# Tuning a minibinder against a PspA/IM30 family protein

The target is a PspA/IM30 family protein from *Paenibacillus macerans*.

Target sequence: MDFFDKLKAGVAEAGSKAKTVVEVNRLKMQNNTLQGQIDQQYQEMGKRVFEAAQGGNWPLGKEAFTQNMERILKLKAEIDGNLAQIASLSE

Starting binder: SSFEELLAKMKKTVANFKELLKLIDEAEDIVKKGGISEAEVKEIQKSLQNEFEEKEKEFAEINKEMQEELKKEKEEREEEEEEEEEKNG

The predicted pose of the binder on its target:
Amino acid sequence: MDFFDKLKAGVAEAGSKAKTVVEVNRLKMQNNTLQGQIDQQYQEMGKRVFEAAQGGNWPLGKEAFTQNMERILKLKAEIDGNLAQIASLSE
Amino acid sequence: SSFEELLAKMKKTVANFKELLKLIDEAEDIVKKGGISEAEVKEIQKSLQNEFEEKEKEFAEINKEMQEELKKEKEEREEEEEEEEEKNG
Repeated sequence: MDFFDKLKAGVAEAGSKAKTVVEVNRLKMQNNTLQGQIDQQYQEMGKRVFEAAQGGNWPLGKEAFTQNMERILKLKAEIDGNLAQIASLSE
Repeated sequence: SSFEELLAKMKKTVANFKELLKLIDEAEDIVKKGGISEAEVKEIQKSLQNEFEEKEKEFAEINKEMQEELKKEKEEREEEEEEEEEKNG
């Protein structure tokens, strides 16, 4: 019976480790997506600045960017939360 | 996407480990009931060990592909950023 007990323990440990690896990879992919969304916010802000400066609607007040800034901060918080979870799962 | 397909394959491999645990339990019950030879017990044990090793290898191969995809996406972003900086410098 030592064989079956040892094998079951090994398979259970491998399954648990595999499940953790799956979650870590899911979180990493989610963070890649979130970073792309942040980049889109920066690109929108830069485009708005260029168009305003070129069209003579300058300077812009900070209220022109309030929604972009709030969204970036939310996205960064989500990324930070996922990084903390990855670190916790990797212990 | 390619990443989502790989993630689904990894989830399937996790489920395969759970199925293997059930198979090992069933094999143990057969051996405990007796009526099979020592040679048959050794063949069961060898088969189960081989299944475990095959499942581990499959998971490791899929995970390796996953890490290559993550690295490829990171390198593509870095190349795009360098090209934009050169244009804007």

Every structure and binding outcome here comes from computation rather than experiment.

## Ile24→Trp and Lys32→Phe

In the binder's first helix, Ile24 rests against target Leu7 and Lys8, and Lys32 against target Met1. These mutations presumably make the binder far inferior to the running best, which for now is the starting design. No reliable bound arrangement emerges. Tryptophan may be too bulky for the space isoleucine fills, although Phe32 could also contribute.

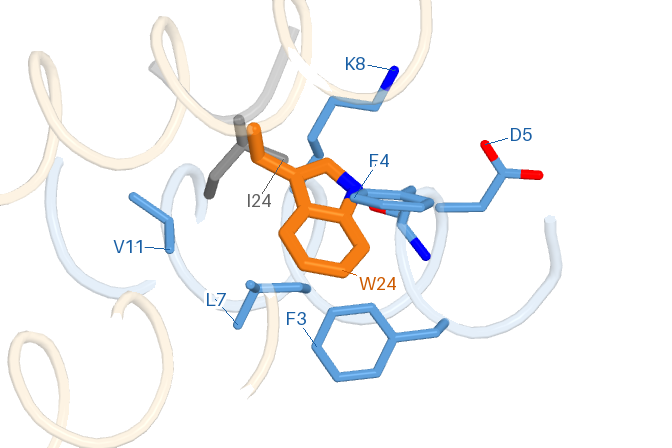
Ile24→Trp on the earlier design's pose near target Leu7 and Lys8, with the old side chain gray, the new one orange and target residues blue. These views use one predicted model apiece and draw its polar contacts as dashes; the description keeps to bonds found in a majority of the models.

## Glu28→Ser and Gln49→Leu

Binder Glu28 lies against target Phe4 and forms a salt bridge with target Lys8, despite the like charge of nearby target Asp5. Gln49, in the binder's second helix, only grazes target Phe3 and Leu7. This variant is predicted to bind much worse, and its placement is uncertain. Serine has neither the reach nor the charge for the salt bridge, a plausible cause.

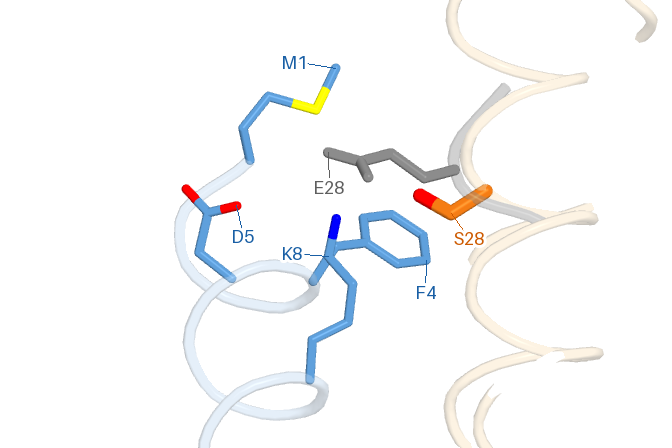
Glu28→Ser on the earlier design's pose, near target Phe4, Asp5 and Lys8.

## Phe17→Ala and Phe52→Ile

Binder Phe17 covers target Val11, Ala14, Gly15 and Ala18, while binder Phe52 covers target Leu7, Gly10, Val11 and Ala14. Placed in the running best, the mutations shift predicted binding sharply for the worse, leaving no dependable pose. Glycine and alanine leave shallow hollows on a helix, and the smaller replacements probably cannot fill them as the rings do.

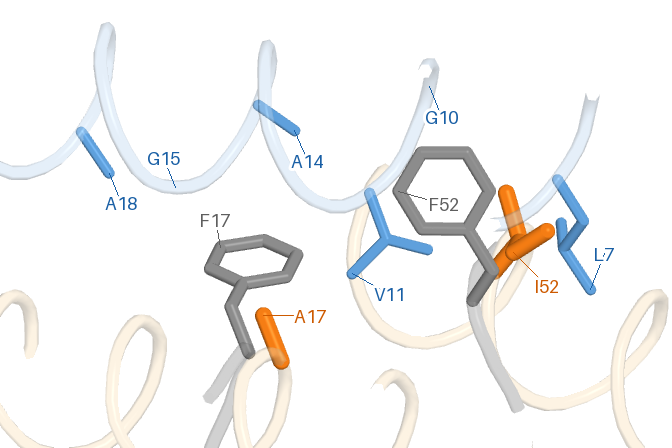
Phe17→Ala and Phe52→Ile on the earlier design's pose, along target Leu7 to Ala18.

## Phe17→Ile and Ile24→Tyr

Binder Phe17 spans the target from Val11 to Ala18, and binder Ile24 meets target Leu7 and Lys8. The variant is expected to be far inferior to the running best. It cannot be positioned with confidence. Both sites stay largely hydrophobic, so shape may be the problem, with a ring removed from one and crowded into the other.

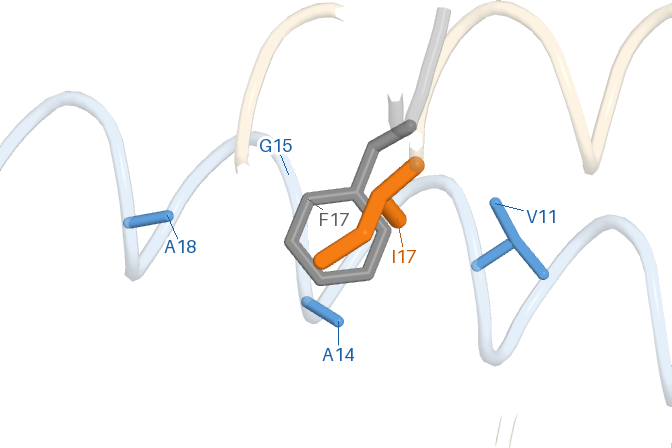
Phe17→Ile on the earlier design's pose, facing target Val11, Ala14, Gly15 and Ala18.

## Phe17→Glu and Asp25→Glu

Binder Phe17 sits on the target's alanine- and glycine-rich patch, and binder Asp25 forms a salt bridge with target Lys8. The modelled variant binds much worse. Glu17 touches target Ala14 and hydrogen-bonds to the Gly15 backbone but gives up Val11 and Ala18, while Glu25 hardly reaches Lys8. A carboxylate on a nonpolar patch and a lost salt bridge are both likely costs.

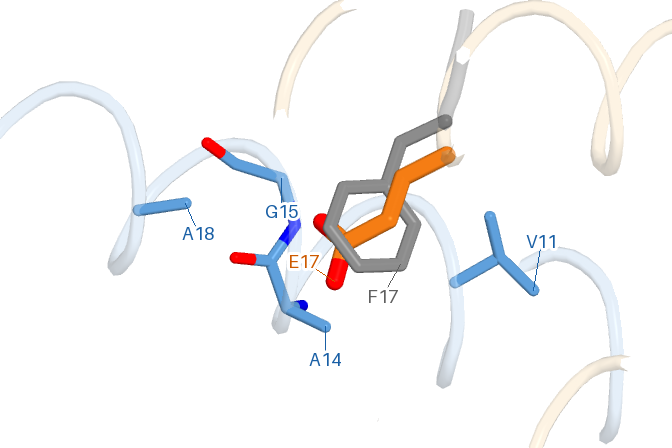
Phe17→Glu beside target Val11, Ala14, Gly15 and Ala18.

## Phe52→Tyr and Phe59→Leu

In the binder's second helix, Phe52 covers the target from Leu7 to Ala14, and Phe59 contacts target Ala18 and Val21. Together the mutations shift predicted binding unfavorably. Tyr52 loses target Ala14, Leu59 loses target Val21, and binder Phe17 slips off target Ala18. Thinner hydrophobic coverage probably accounts for the decline.

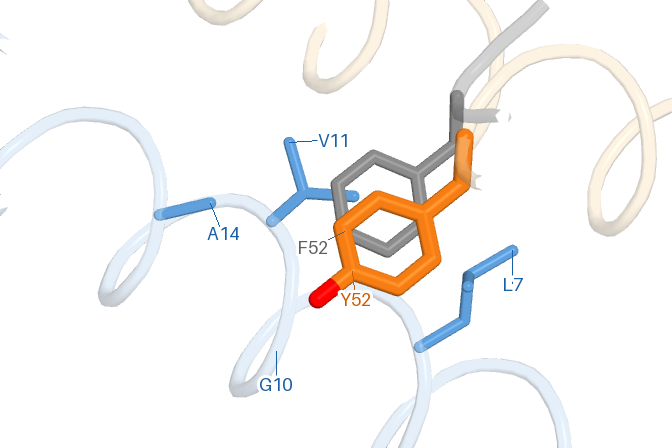
Phe52→Tyr beside target Leu7, Gly10, Val11 and Ala14.

## Asp25→Thr and Leu70→Arg

Binder Asp25 pairs with target Lys8, and binder Leu70 leans on target Lys28. The mutations presumably leave the binder far inferior to the running best. No trustworthy complex results. Threonine cannot form the salt bridge, and arginine brings a positive charge near target Lys28, so either could be responsible.

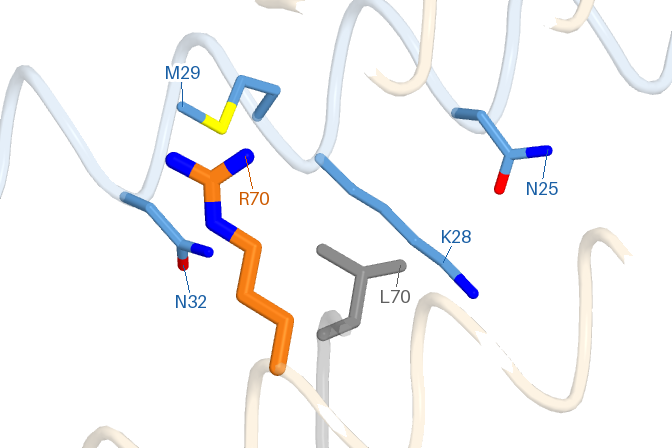
Leu70→Arg on the earlier design's pose, near target Asn25, Lys28, Met29 and Asn32.

## Ile24→Pro and Val31→Met

Binder Ile24 contacts target Leu7 and Lys8, and binder Val31 contacts target Phe4. This variant is predicted to bind much worse, with no well-defined pose. Proline lacks the backbone hydrogen-bond donor a helix needs and probably distorts the binder's first helix. The effect of Met31 cannot be separated.

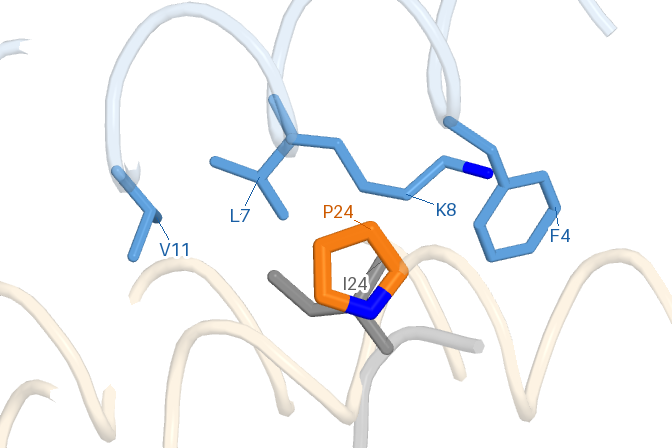
Ile24→Pro on the earlier design's pose, near target Phe4, Leu7, Lys8 and Val11.

## Glu28→Leu and Phe52→Ile

Binder Glu28 touches target Phe4 and pairs with target Lys8, while binder Phe52 lies over target Gly10 and its neighbors. In the running best, these mutations cause a large unfavorable shift in computed binding. The binding mode is unresolved. Leucine might suit target Phe4 but cannot offset the charge of Lys8, and isoleucine may fit the shallow patch poorly.

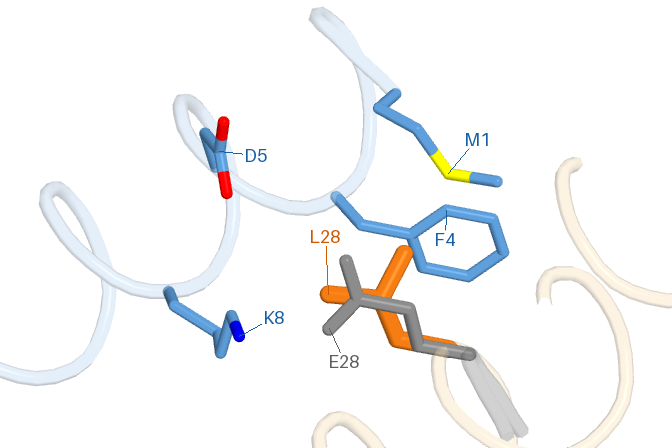
Glu28→Leu on the earlier design's pose, near target Phe4, Asp5 and Lys8.

## Val14→Ile and Glu73→Gln

Binder Val14 touches target Ala18 and Lys19, and binder Glu73 hydrogen-bonds to target Asn32. The variant is predicted to be superior, and it becomes the running best, carrying both mutations forward. Ile14 additionally reaches target Val22, Gln73 trades the hydrogen bond for contact with target Met29, and binder Leu70 gains target Asn25 and Met29. Fuller packing is the likely benefit, though neither mutation can be credited alone.

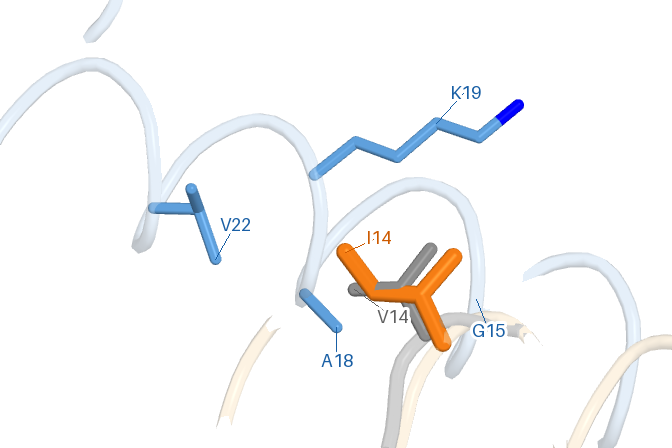
Val14→Ile beside target Ala18, Lys19 and Val22.

## Leu48→Ile and Asn63→Tyr

Binder Leu48 rests on target Phe4, and binder Asn63 donates or accepts a hydrogen bond with target Asn25. The modelled variant binds much worse. Ile48 moves to target Leu7, Tyr63 contacts target Val21 in place of the hydrogen bond, and binder Lys11 loses target Val22. The large ring may push the partners out of alignment.

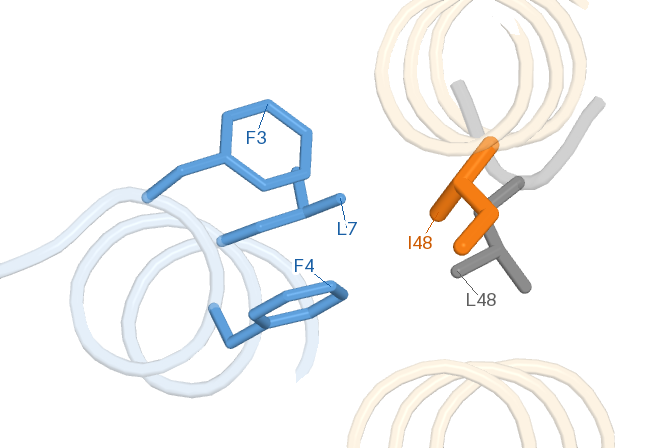
Leu48→Ile beside target Phe3, Phe4 and Leu7.

## Ile24→Val and Leu48→Ile

Binder Ile24 meets target Leu7 and Lys8, and binder Leu48 meets target Phe4. The mutations leave predicted binding about where it was, and the running best stays. Val24 keeps the same partners and Ile48 touches target Phe3, Phe4 and Leu7, although binder Leu21 loses target Ala12. Ile48 appears tolerable here, which points to Tyr63 as the main problem in the previous variant.

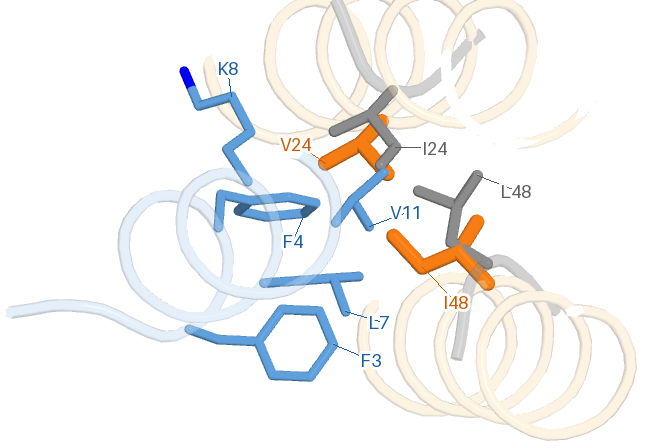
Ile24→Val and Leu48→Ile around target Phe3, Phe4, Leu7 and Lys8.

## Ile14→Met and Phe52→Gly

Binder Ile14 contacts target Ala18, Lys19 and Val22, and binder Phe52 covers target Leu7, Gly10, Val11 and Ala14. These mutations presumably make binding inferior to that of the running best. Met14 loses target Val22 and Gly52 makes no lasting contact, although binder Glu56 picks up target Ala14. Lost packing probably explains the decline. Yet a pose survives without the ring, so its absence alone may not explain the larger losses in the Ile52 variants.

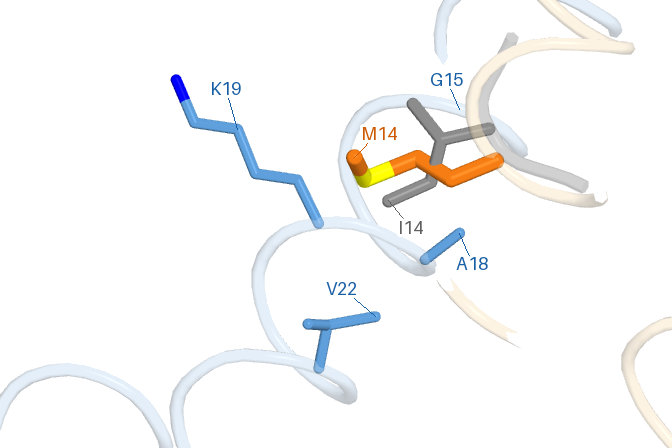
Ile14→Met beside target Ala18, Lys19 and Val22.

## Asp25→Asn and Phe52→Tyr

Binder Asp25 forms a salt bridge with target Lys8, and binder Phe52 spans target Leu7 to Ala14. This variant is expected to bind about the same, so it is not carried forward. Asn25 hydrogen-bonds to target Lys8, and Tyr52 keeps all its partners except Ala14. Binder Ile24 gains target Val11, while binder Leu21 loses Val11 and Ala12. A neutral partner for the lysine seems adequate at position 25. The tolerance of Tyr52 also casts suspicion on Leu59 in their earlier pairing, though the backgrounds differ.

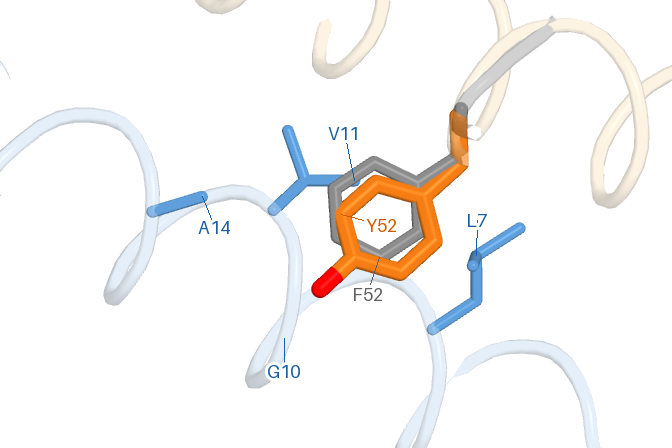
Phe52→Tyr facing target Leu7, Gly10, Val11 and Ala14.

## Gln67→Arg and Glu84→Gly

Binder Gln67 hydrogen-bonds to target Asn25, and binder Glu84 touches target Gln43. Placed in the running best, the mutations shift predicted binding unfavorably. Neither replacement holds a steady contact, and binder Asn63 also loses its hydrogen bond to target Asn25. That broken polar network is a likely cause, and glycine may loosen the binder's helix.

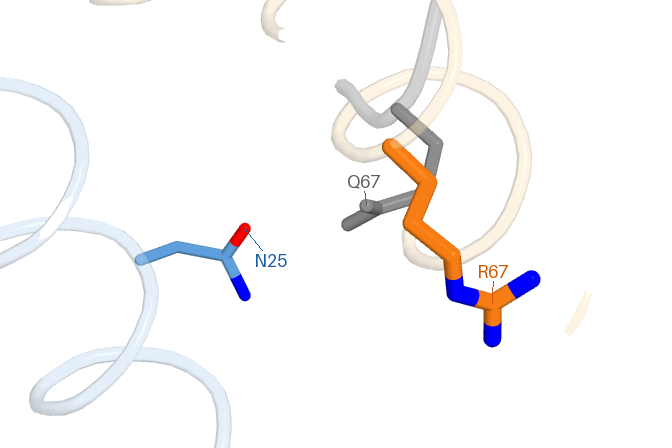
Gln67→Arg beside target Asn25.

## Glu76→Leu and Glu81→Ala

Neither glutamate, both in the binder's second helix, has a persistent target contact. The variant is predicted to be superior and becomes the running best. Leu76 still makes no steady contact, and Ala81 only brushes target Asp39 and Gln43. However, binder Gln73 gains a backbone hydrogen bond to target Asn32, which binder Arg77 now also touches. The benefit seems indirect: removing negative charge from this acidic stretch may let it settle nearer target Asp39.

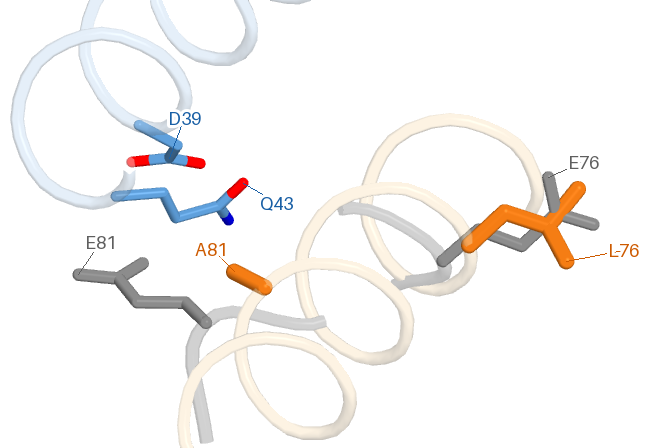
Glu76→Leu and Glu81→Ala near target Asp39 and Gln43, with the old binder laid onto the new pose.

## Glu28→Asp and Phe52→Val

Binder Glu28 contacts target Phe4 and pairs with target Lys8, close to target Asp2 and Asp5. Binder Phe52 covers the patch around target Gly10. The variant is predicted to bind much worse, and no convincing pose is found. Aspartate keeps the charge but may be too short, while valine offers less surface than a ring and favors helices less.

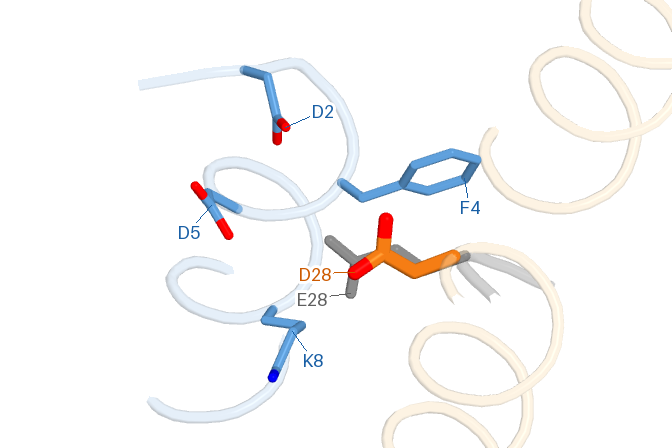
Glu28→Asp beside target Asp2, Phe4, Asp5 and Lys8.

## The resulting design

The best design overall carries Val14→Ile, Glu73→Gln, Glu76→Leu and Glu81→Ala. It is predicted to bind far better than the start, with a confidently modelled interface.

Final binder: SSFEELLAKMKKTIANFKELLKLIDEAEDIVKKGGISEAEVKEIQKSLQNEFEEKEKEFAEINKEMQEELKKQKELREEEAEEEEEKNG

In this model, binder Arg77 hydrogen-bonds to target Asn32 and forms a salt bridge with target Asp39. The contacts of binder Ile14 with target Val22 and of binder Asn63 with target Asn25 no longer appear, so neither seems essential.

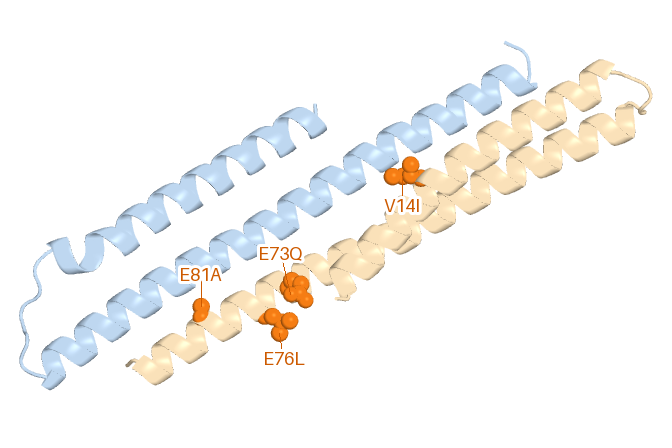
The whole final complex, with the target pale blue, the binder pale orange and side chains that differ from the start as orange spheres.

## What this target wants from a binder

Because mutations come in pairs, these preferences are inferences. The predictions favor broad hydrophobic coverage of the target helix from Phe4 to Val22. Phenylalanines at binder positions 17, 52 and 59 suit its small residues, with tyrosine tolerated at 52. Aliphatic side chains fit elsewhere: isoleucine at 14, isoleucine or valine at 24, and leucine or isoleucine at 48.

Among polar contacts, the predictions favor glutamate at binder position 28 and aspartate or asparagine at 25 for target Lys8, and glutamine at 67 for target Asn25. Farther along, they favor binder Leu70, Gln73 and Arg77 against target Asn25 to Asp39, with uncharged residues at binder positions 76 and 81.

They disfavor variants that remove the binder's interface rings, replace Glu28, put an aromatic ring or proline at 24, or introduce tyrosine at 63 or arginine at 67 or 70.